# Shaping a minibinder for a Moraxella MerR-type protein

The surface this binder covers spans two stretches of its target, an HTH merR-type domain-containing protein from Moraxella. One presents a pair of tyrosines and a short loop, and the other a helix end and an isoleucine-bearing loop. The binder, a helical protein of 91 residues, meets them mainly with its first two helices. All structures and binding effects here come from computation, not experiment.

Target sequence: MIKWLNIIEFANALGISRNTFKKYYLNAIPPQRKTGNRMYWTSDTVEKTIKQVQSGELIINTQSTHNINNI

Starting binder: NKKKEKKKLRSLRKQIRIQIRTVVNVFTNKKKGPSIRSVRRILRRLVRRLLRRFAKLLKSKKQRRKLRRFARRMARKYFRRFVKIYKKKKQ

This is the structural model for those sequences.
């Protein structure tokens, strides 16, 4: 059975606020399922992200690839 | 322009702080987390990767030094926080 996590649950798993998740992580880890404004990720994706953070492999940029200093 | 470069430094500091804090929070939230030695190693590696990516965005050698010092200070700060919490869990 596939378990789905919302943005609050994902942010809690990373130990950050919802607003911090939206600002720094959302563009790097777009939702796998979206119903209106509600965003969802599988538990497998959340665990993979946590492992990438634990290994130090995940590095994010603010403003995503659309940053004015990044062409 | 010095004003624009200072704004960039502040933004990069925020990103570094957030990413270091996030790594530590993930480890702190685990019931069975990594050893203190492992966390130290991971944070050292993370700082190196962050500086490699972010320092080149700064033109000034002085500002690159400021960013490096800040990143190391944040890593030490959150590492100490992890150690405190880790030791409390062992009680």
């Amino acid at each position: 059975m596939i378990k789905w996590l919302n943005i609050i649950e994902f942010a809690n798993a990373l130990g950050i606020s919802r607003n911090t998740f939206k600002k720094y992580y959302l563009n790097a880890i777009p939702p796998q399922r979206k119903t209106g404004n509600r965003m969802y990720w599988t538990s497998d994706t959340v665990e993979k992200t946590i492992k990438q953070v634990q290994s130090g492999e995940l590095i994010i940029n603010t403003q995503s690839t659309h940053n004015i200093n990044n062409i | 322009n010095k004003k624009k470069e200072k704004k960039k430094l502040r933004s990069l500091r925020k990103q570094i702080r957030i990413q270091i804090r996030t790594v530590v929070n993930v480890f702190t939230n685990k019931k069975k987390g990594p050893s203190i030695r492992s966390v130290r190693r991971i944070l050292r590696r993370l700082v190196r990767r962050l500086l490699r990516r972010f320092a080149k965005l700064l033109k000034s050698k002085k500002q690159r030094r400021k960013l490096r010092r800040f990143a190391r200070r944040m890593a030490r700060k959150y590492f100490r926080r992890f150690v405190k919490i880790y030791k409390k869990k062992k009680q």

Each design changes the baseline, the best binder so far.

## 1. Q19K and L46Y

Binder Gln19, in helix 1, rests against target Ile60, while Leu46, in helix 2, grazes target Gly56 and Ile59. Would swapping the baseline for the Q19K, L46Y variant improve our hit?

No, a predicted setback, and the baseline stays. The variant has no reliable placement on the target. A charge beside isoleucine or a bulky ring near the loop could be responsible.

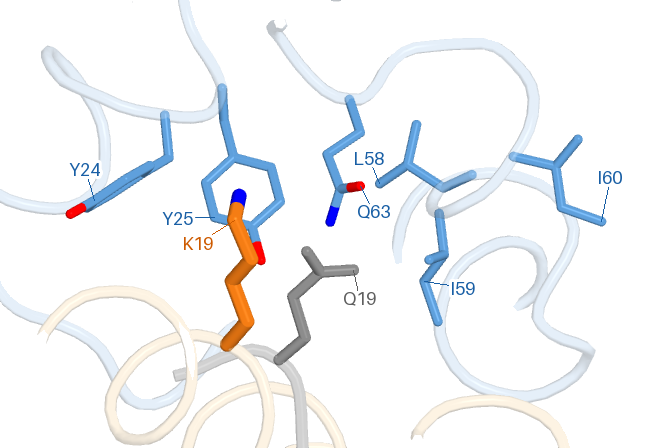
Q19K near target Ile59 and Ile60, with the old side chain gray, the new one orange and target residues blue. In every panel, a dashed line is a polar contact in that particular model; some don't hold up in repeat predictions, and the text doesn't count them.

## 2. T22N, K30R and F54L

Binder Thr22, in helix 1, touches target Leu14 and Ile16 and hydrogen-bonds to Tyr25. The binder's loop residue Lys30 meets target Gln54; Phe54, in helix 2, has no lasting contact. Would T22N, K30R and F54L be a step backward?

Yes, predicted binding worsens, so none is kept. The binding position becomes uncertain. Asparagine lacks threonine's methyl group and may suit this greasy patch less, though it is not tested alone.

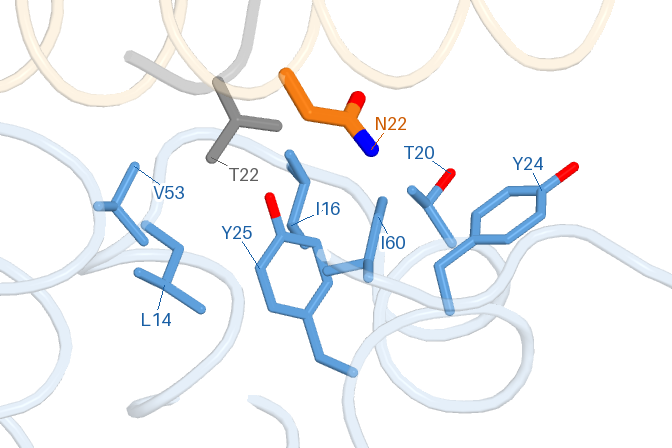
T22N among target Leu14, Ile16 and Tyr25.

## 3. I18L and R49W

Binder Ile18, in helix 1, lies against target Thr20 and Tyr24. Arg49, in helix 2, hydrogen-bonds to the target's Gly56 backbone and touches Glu57 and Ile59. Is binding lost with I18L and R49W?

Yes, modelled binding declines, and both are dropped. No convincing arrangement emerges. Leucine branches differently and tryptophan lacks arginine's charge, so either could spoil the fit.

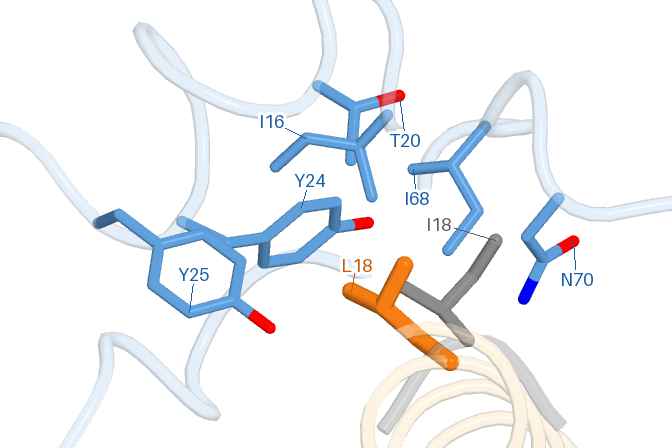
I18L beside target Thr20 and Tyr24.

## 4. V23G

Binder Val23, in helix 1, presses against target Val53. Would trading the baseline for the V23G variant improve our hit?

Yes, a predicted improvement, making it the baseline. Gly23 only brushes target Val53, and the binder repositions. Its Asn29 and Arg53 gain hydrogen bonds to the target backbone at Asn12 and Gly56, respectively, while Arg49 switches its bond from Gly56 to Ser55. Removing the side chain probably gives the helix room to settle.

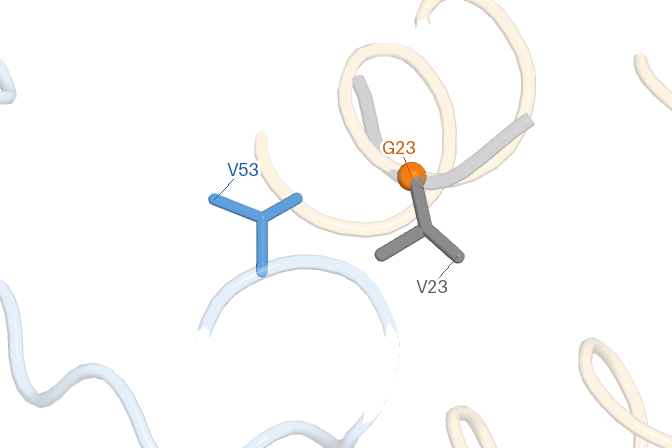
V23G opposite target Val53.

## 5. S11Q and R13L

Binder Ser11 and Arg13, early in helix 1, make no consistent target contact. Would S11Q and R13L set this binder back?

No, a computed step forward, and both carry on. Neither new residue engages the target, and binder Gln15 loses touch with target Asn61. The contacts do not explain the gain.

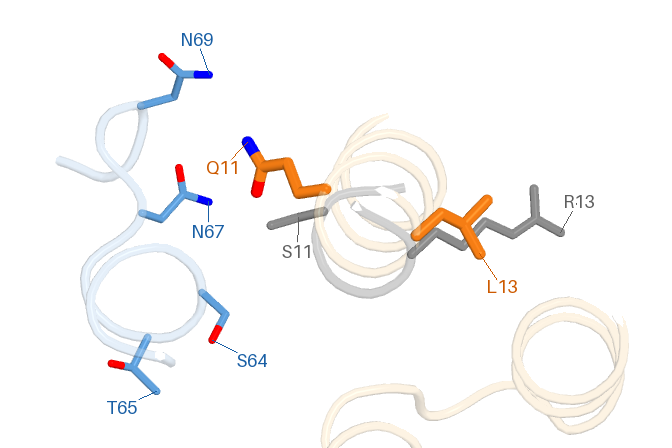
S11Q and R13L, shown with target Ser64, Thr65 and Asn67.

## 6. L57Q

Binder Leu57, in helix 2, has no regular partner on the target. Is binding lost with L57Q?

No, it is predicted to be preserved, and the baseline stands. Glutamine also stays clear of the target, which likely explains why polarity matters little here.

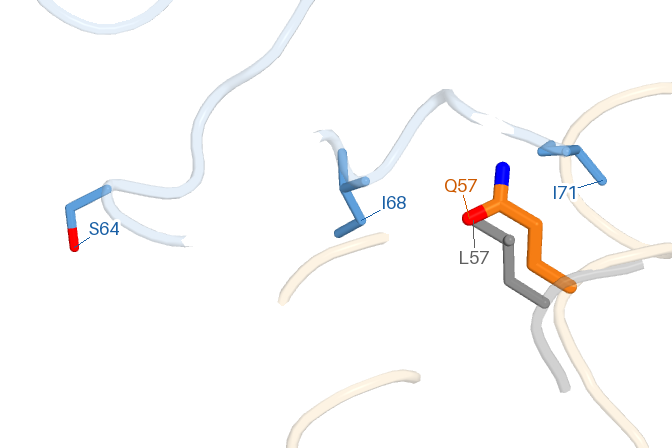
L57Q, shown with target Ser64, Ile68 and Ile71.

## 7. I16S, N29R and R53L

Binder Ile16, in helix 1, makes no persistent contact. Loop residue Asn29 bonds to the target's Asn12 backbone, and Arg53 bonds to its Gly56 backbone and touches Ile59. Would adopting I16S, N29R and R53L improve our hit?

No, a large predicted setback, so the baseline holds. Arg29 keeps its bond and reaches target Gly15, but Leu53 retains only the Ile59 contact. Binder Arg49 loses a salt bridge to target Glu57, and binder Lys14 approaches target Lys23. Lost polar contacts and charge repulsion may both contribute.

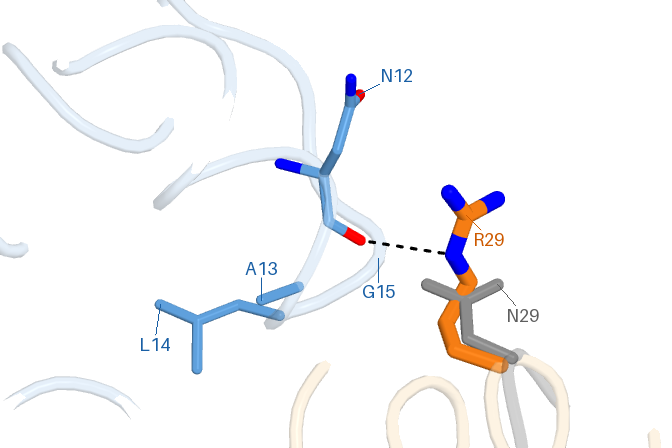
N29R beside target Asn12 and Gly15.

## 8. Q15D and G23N

In helix 1, binder Gln15 skims target Ile60, and Gly23 skims target Val53 and Gln54. Would Q15D and G23N be a step backward?

Yes, predicted binding worsens sharply, and both are discarded. Asp15 hydrogen-bonds to target Thr62, and Asn23 to the target backbone at Val53 and Gln54. However, binder Thr22 and Val26 lose contact with target Val53 and Ile50, respectively, and the Arg49 salt bridge goes. A side chain at 23 may wedge the helix away despite the new bonds.

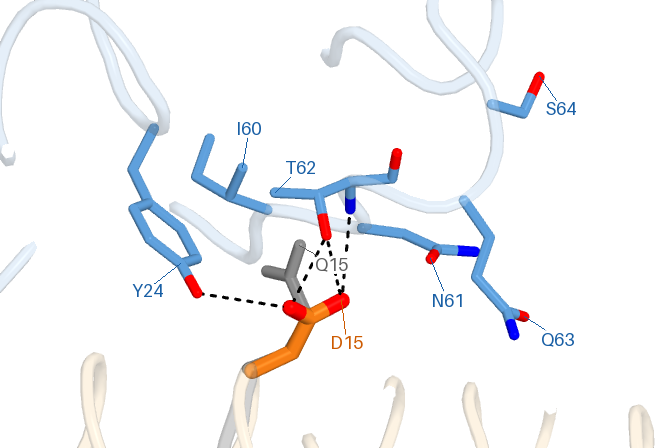
Q15D near target Ile60, Asn61 and Thr62.

## 9. Q11N, K14Q and Q15M

Along helix 1, binder Gln11 has no stable contact, while Lys14 and Gln15 lightly touch target Tyr24 and Ile60, respectively. Is binding lost with Q11N, K14Q and Q15M?

No, the model predicts a gain, and this becomes the baseline. Asn11 grazes target Ser64, Gln14 hydrogen-bonds to target Tyr24, and Met15 spreads across target Tyr24, Ile60, Asn61 and Thr62. Together these plausibly outweigh the loss of the Arg49 salt bridge.

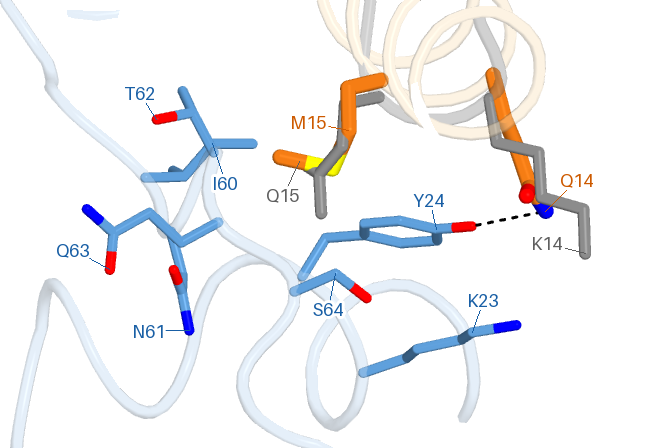
Q15M and K14Q near target Tyr24, Ile60 and Thr62.

## 10. G23V, N25D and L46M

Binder Gly23 and Leu46 brush the target around Val53 and Gln54. Asn25, in helix 1, hydrogen-bonds to the target's Gly15 backbone. Would switching to the G23V, N25D, L46M variant improve our hit?

No, a major computed setback, with no trustworthy placement, and nothing is kept. Valine restores the bulk whose removal helped earlier, and aspartate cannot donate a hydrogen bond as asparagine can. Either might matter, as might the methionine.

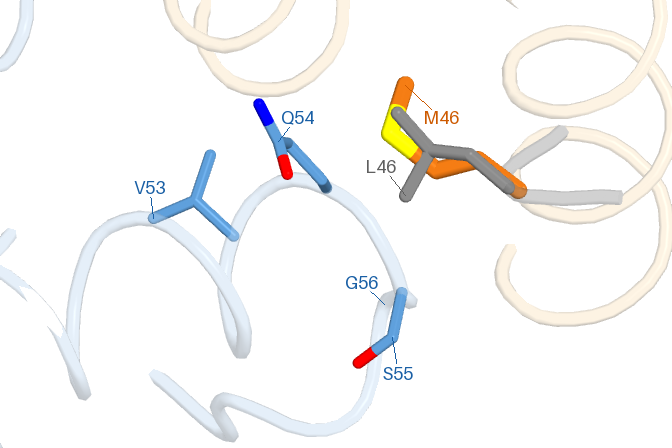
L46M, laid onto the earlier design's pose, beside target Val53 through Gly56.

## 11. N11T, I18T and R53Q

Binder Asn11 grazes target Ser64, Ile18 nestles against target Thr20, Tyr24 and Tyr25, and Arg53 bonds to the target's Gly56 backbone. Would N11T, I18T and R53Q move this binder backward?

Yes, expected binding falls steeply, leaving the baseline in place. Thr11 reaches target Ile68, but Thr18 keeps only Tyr24, and Gln53 merely skims target Gly56 and Ile59. The shorter side chains at 18 and 53 probably cover too little surface.

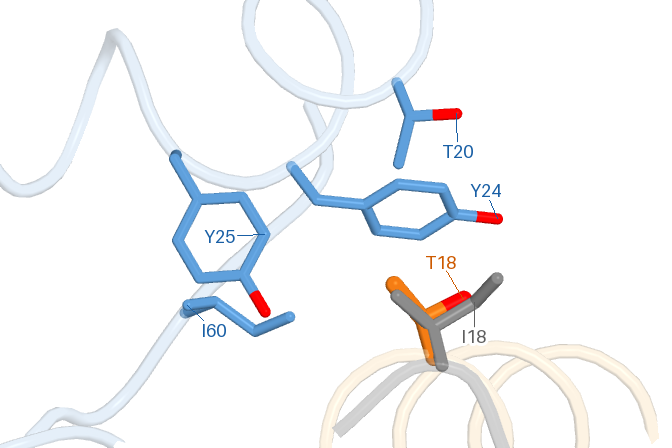
I18T facing target Thr20, Tyr24 and Tyr25.

## 12. M15P

Binder Met15 lies across target Tyr24, Ile60, Asn61 and Thr62. Is binding lost with M15P?

Yes, predicted binding declines, so methionine stays. Proline still meets target Tyr24 and Thr62 but misses Ile60 and Asn61. It likely gives up contact without adding hydrogen bonds, and may also distort helix 1.

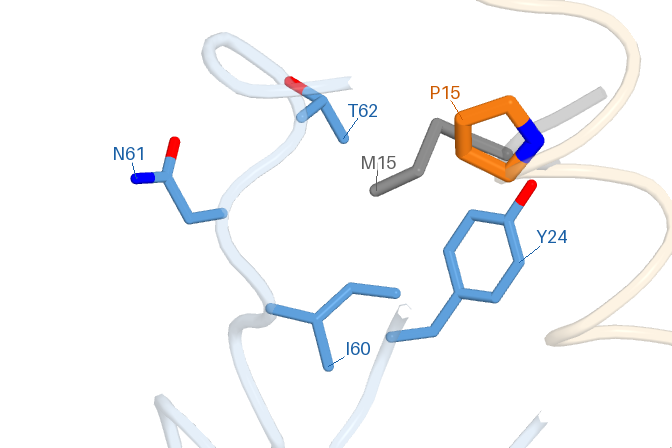
M15P beside target Tyr24, Ile60, Asn61 and Thr62.

## 13. M15D, Q19N and F82Y

Binder Met15 bridges target Tyr24 and the Ile60 to Thr62 stretch, Gln19 touches target Ile60, and Phe82, in helix 3, has no sustained contact. Would replacing the baseline with the M15D, Q19N, F82Y variant improve our hit?

Yes, a modelled improvement, and all three carry forward. Asp15 hydrogen-bonds to the backbone and side chain of target Thr62. Asn19 touches target Ile59 and bonds to the Ile60 backbone, while Tyr82 stays uninvolved. Binder Arg21 gains a bond to target Thr20, though Arg53 loses its Gly56 bond.

Short polar side chains seem to suit this stretch. Asp15 also appears in design 8, which suggests the trouble there lies with Asn23, although the surrounding sequence differs too.

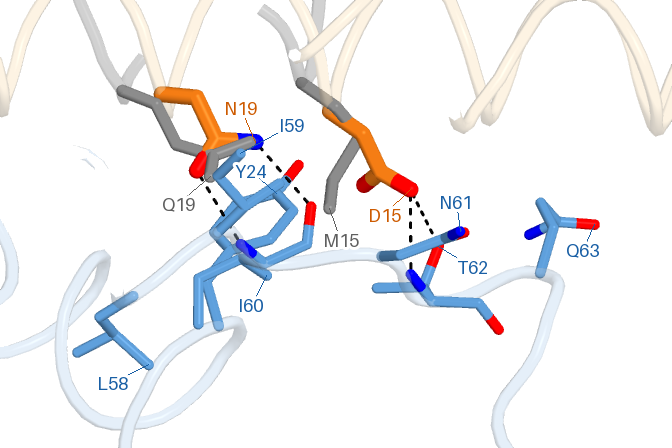
M15D and Q19N along target Ile59, Ile60 and Thr62.

## 14. N25Y, L50R and R53K

Binder Asn25 bonds to the target's Gly15 backbone, while Leu50 and Arg53, in helix 2, lean on target Ile59. Would N25Y, L50R and R53K be a step backward?

Yes, computed binding is much weaker, and none is retained. Tyr25 touches target Gly15 without bonding, Arg50 trades Ile59 for a bond to the target's Leu58 backbone, and Lys53 stays on Ile59. The binder shifts, and Asp15 loses its bonds to target Thr62. These local changes may be disturbing the wider interface.

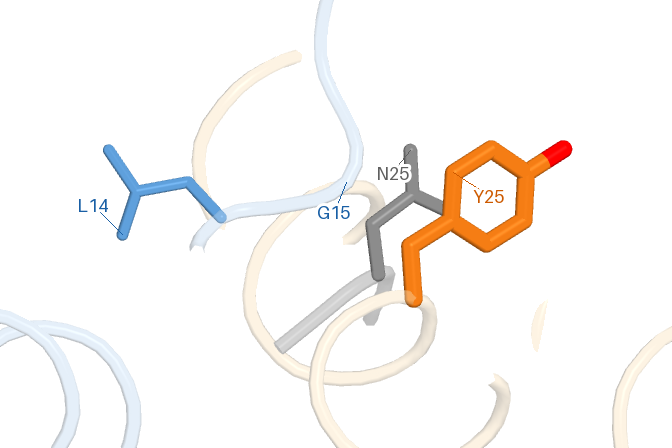
N25Y beside target Leu14 and Gly15.

## 15. N29T

Binder Asn29, in the loop after helix 1, hydrogen-bonds to the target's Asn12 backbone. Is binding lost with N29T?

No, it is predicted to strengthen, giving a new baseline. Threonine gives up the bond and only brushes target Asn12 through Gly15. That bond appears dispensable, but the contacts leave the gain unexplained.

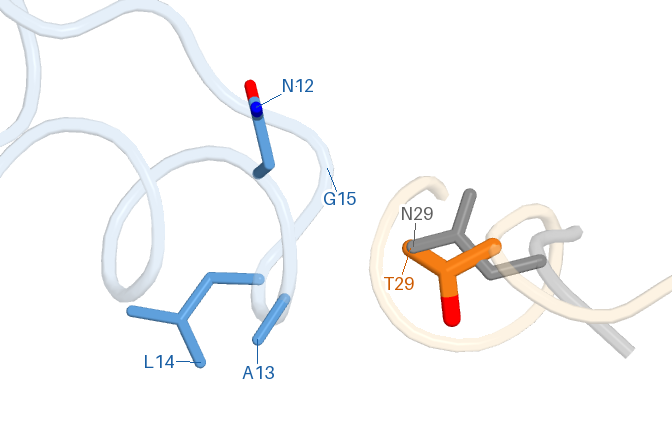
N29T next to target Asn12, Ala13, Leu14 and Gly15.

## 16. I18L, N19D and N25M

Binder Ile18 sits against target Thr20, Tyr24 and Tyr25, while Asn19 and Asn25 bond to the target backbone at Ile60 and Gly15, respectively. Would taking the I18L, N19D, N25M variant improve our hit?

No, a severe predicted setback, and the baseline remains. No dependable complex is found. Both asparagine replacements remove an amide hydrogen-bond donor, a plausible cause, though the leucine may contribute.

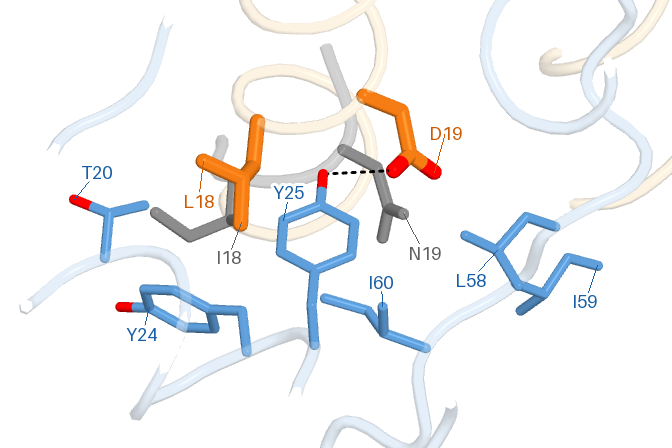
I18L and N19D near target Tyr24, Tyr25 and Ile60.

## What does this target want from a binder?

Design 15 is the best overall, with a confidently modelled interface and far better predicted binding than the start. It carries S11N, R13L, K14Q, Q15D, Q19N, V23G, N29T and F82Y.

Final binder: NKKKEKKKLRNLLQDIRINIRTGVNVFTTKKKGPSIRSVRRILRRLVRRLLRRFAKLLKSKKQRRKLRRFARRMARKYFRRYVKIYKKKKQ

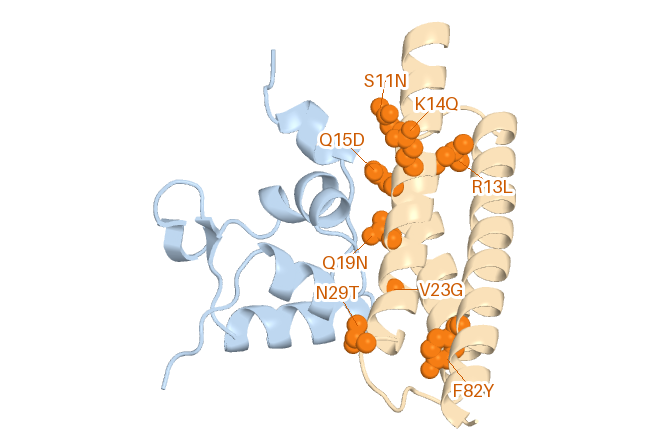
The whole final complex, with the target pale blue, the binder pale orange and side chains that differ from the start as orange spheres.

The predictions favor a first helix that combines hydrophobic contact with short hydrogen-bonding side chains. Binder Ile18 and Thr22 cover the target's Tyr24 and Tyr25 patch, and Val26 meets target Leu14, Ile50 and Val53. Binder Asp15, Asn19 and Asn25 bond to target Thr62, Ile60 and Gly15, respectively. From helix 2, Arg49 bonds to the target's Gly56 backbone, while Leu50, Arg53 and Phe54 gather around target Ile59.

Single changes support glycine at binder position 23 and threonine at 29, and argue against proline at 15. The predictions also discourage a charge at 19 and replacing Ile18, Asn25 or Arg53, though that evidence comes only from combined changes. Above all, they favor leaving room opposite target Val53, since added hydrogen bonds alone do not ensure a better fit.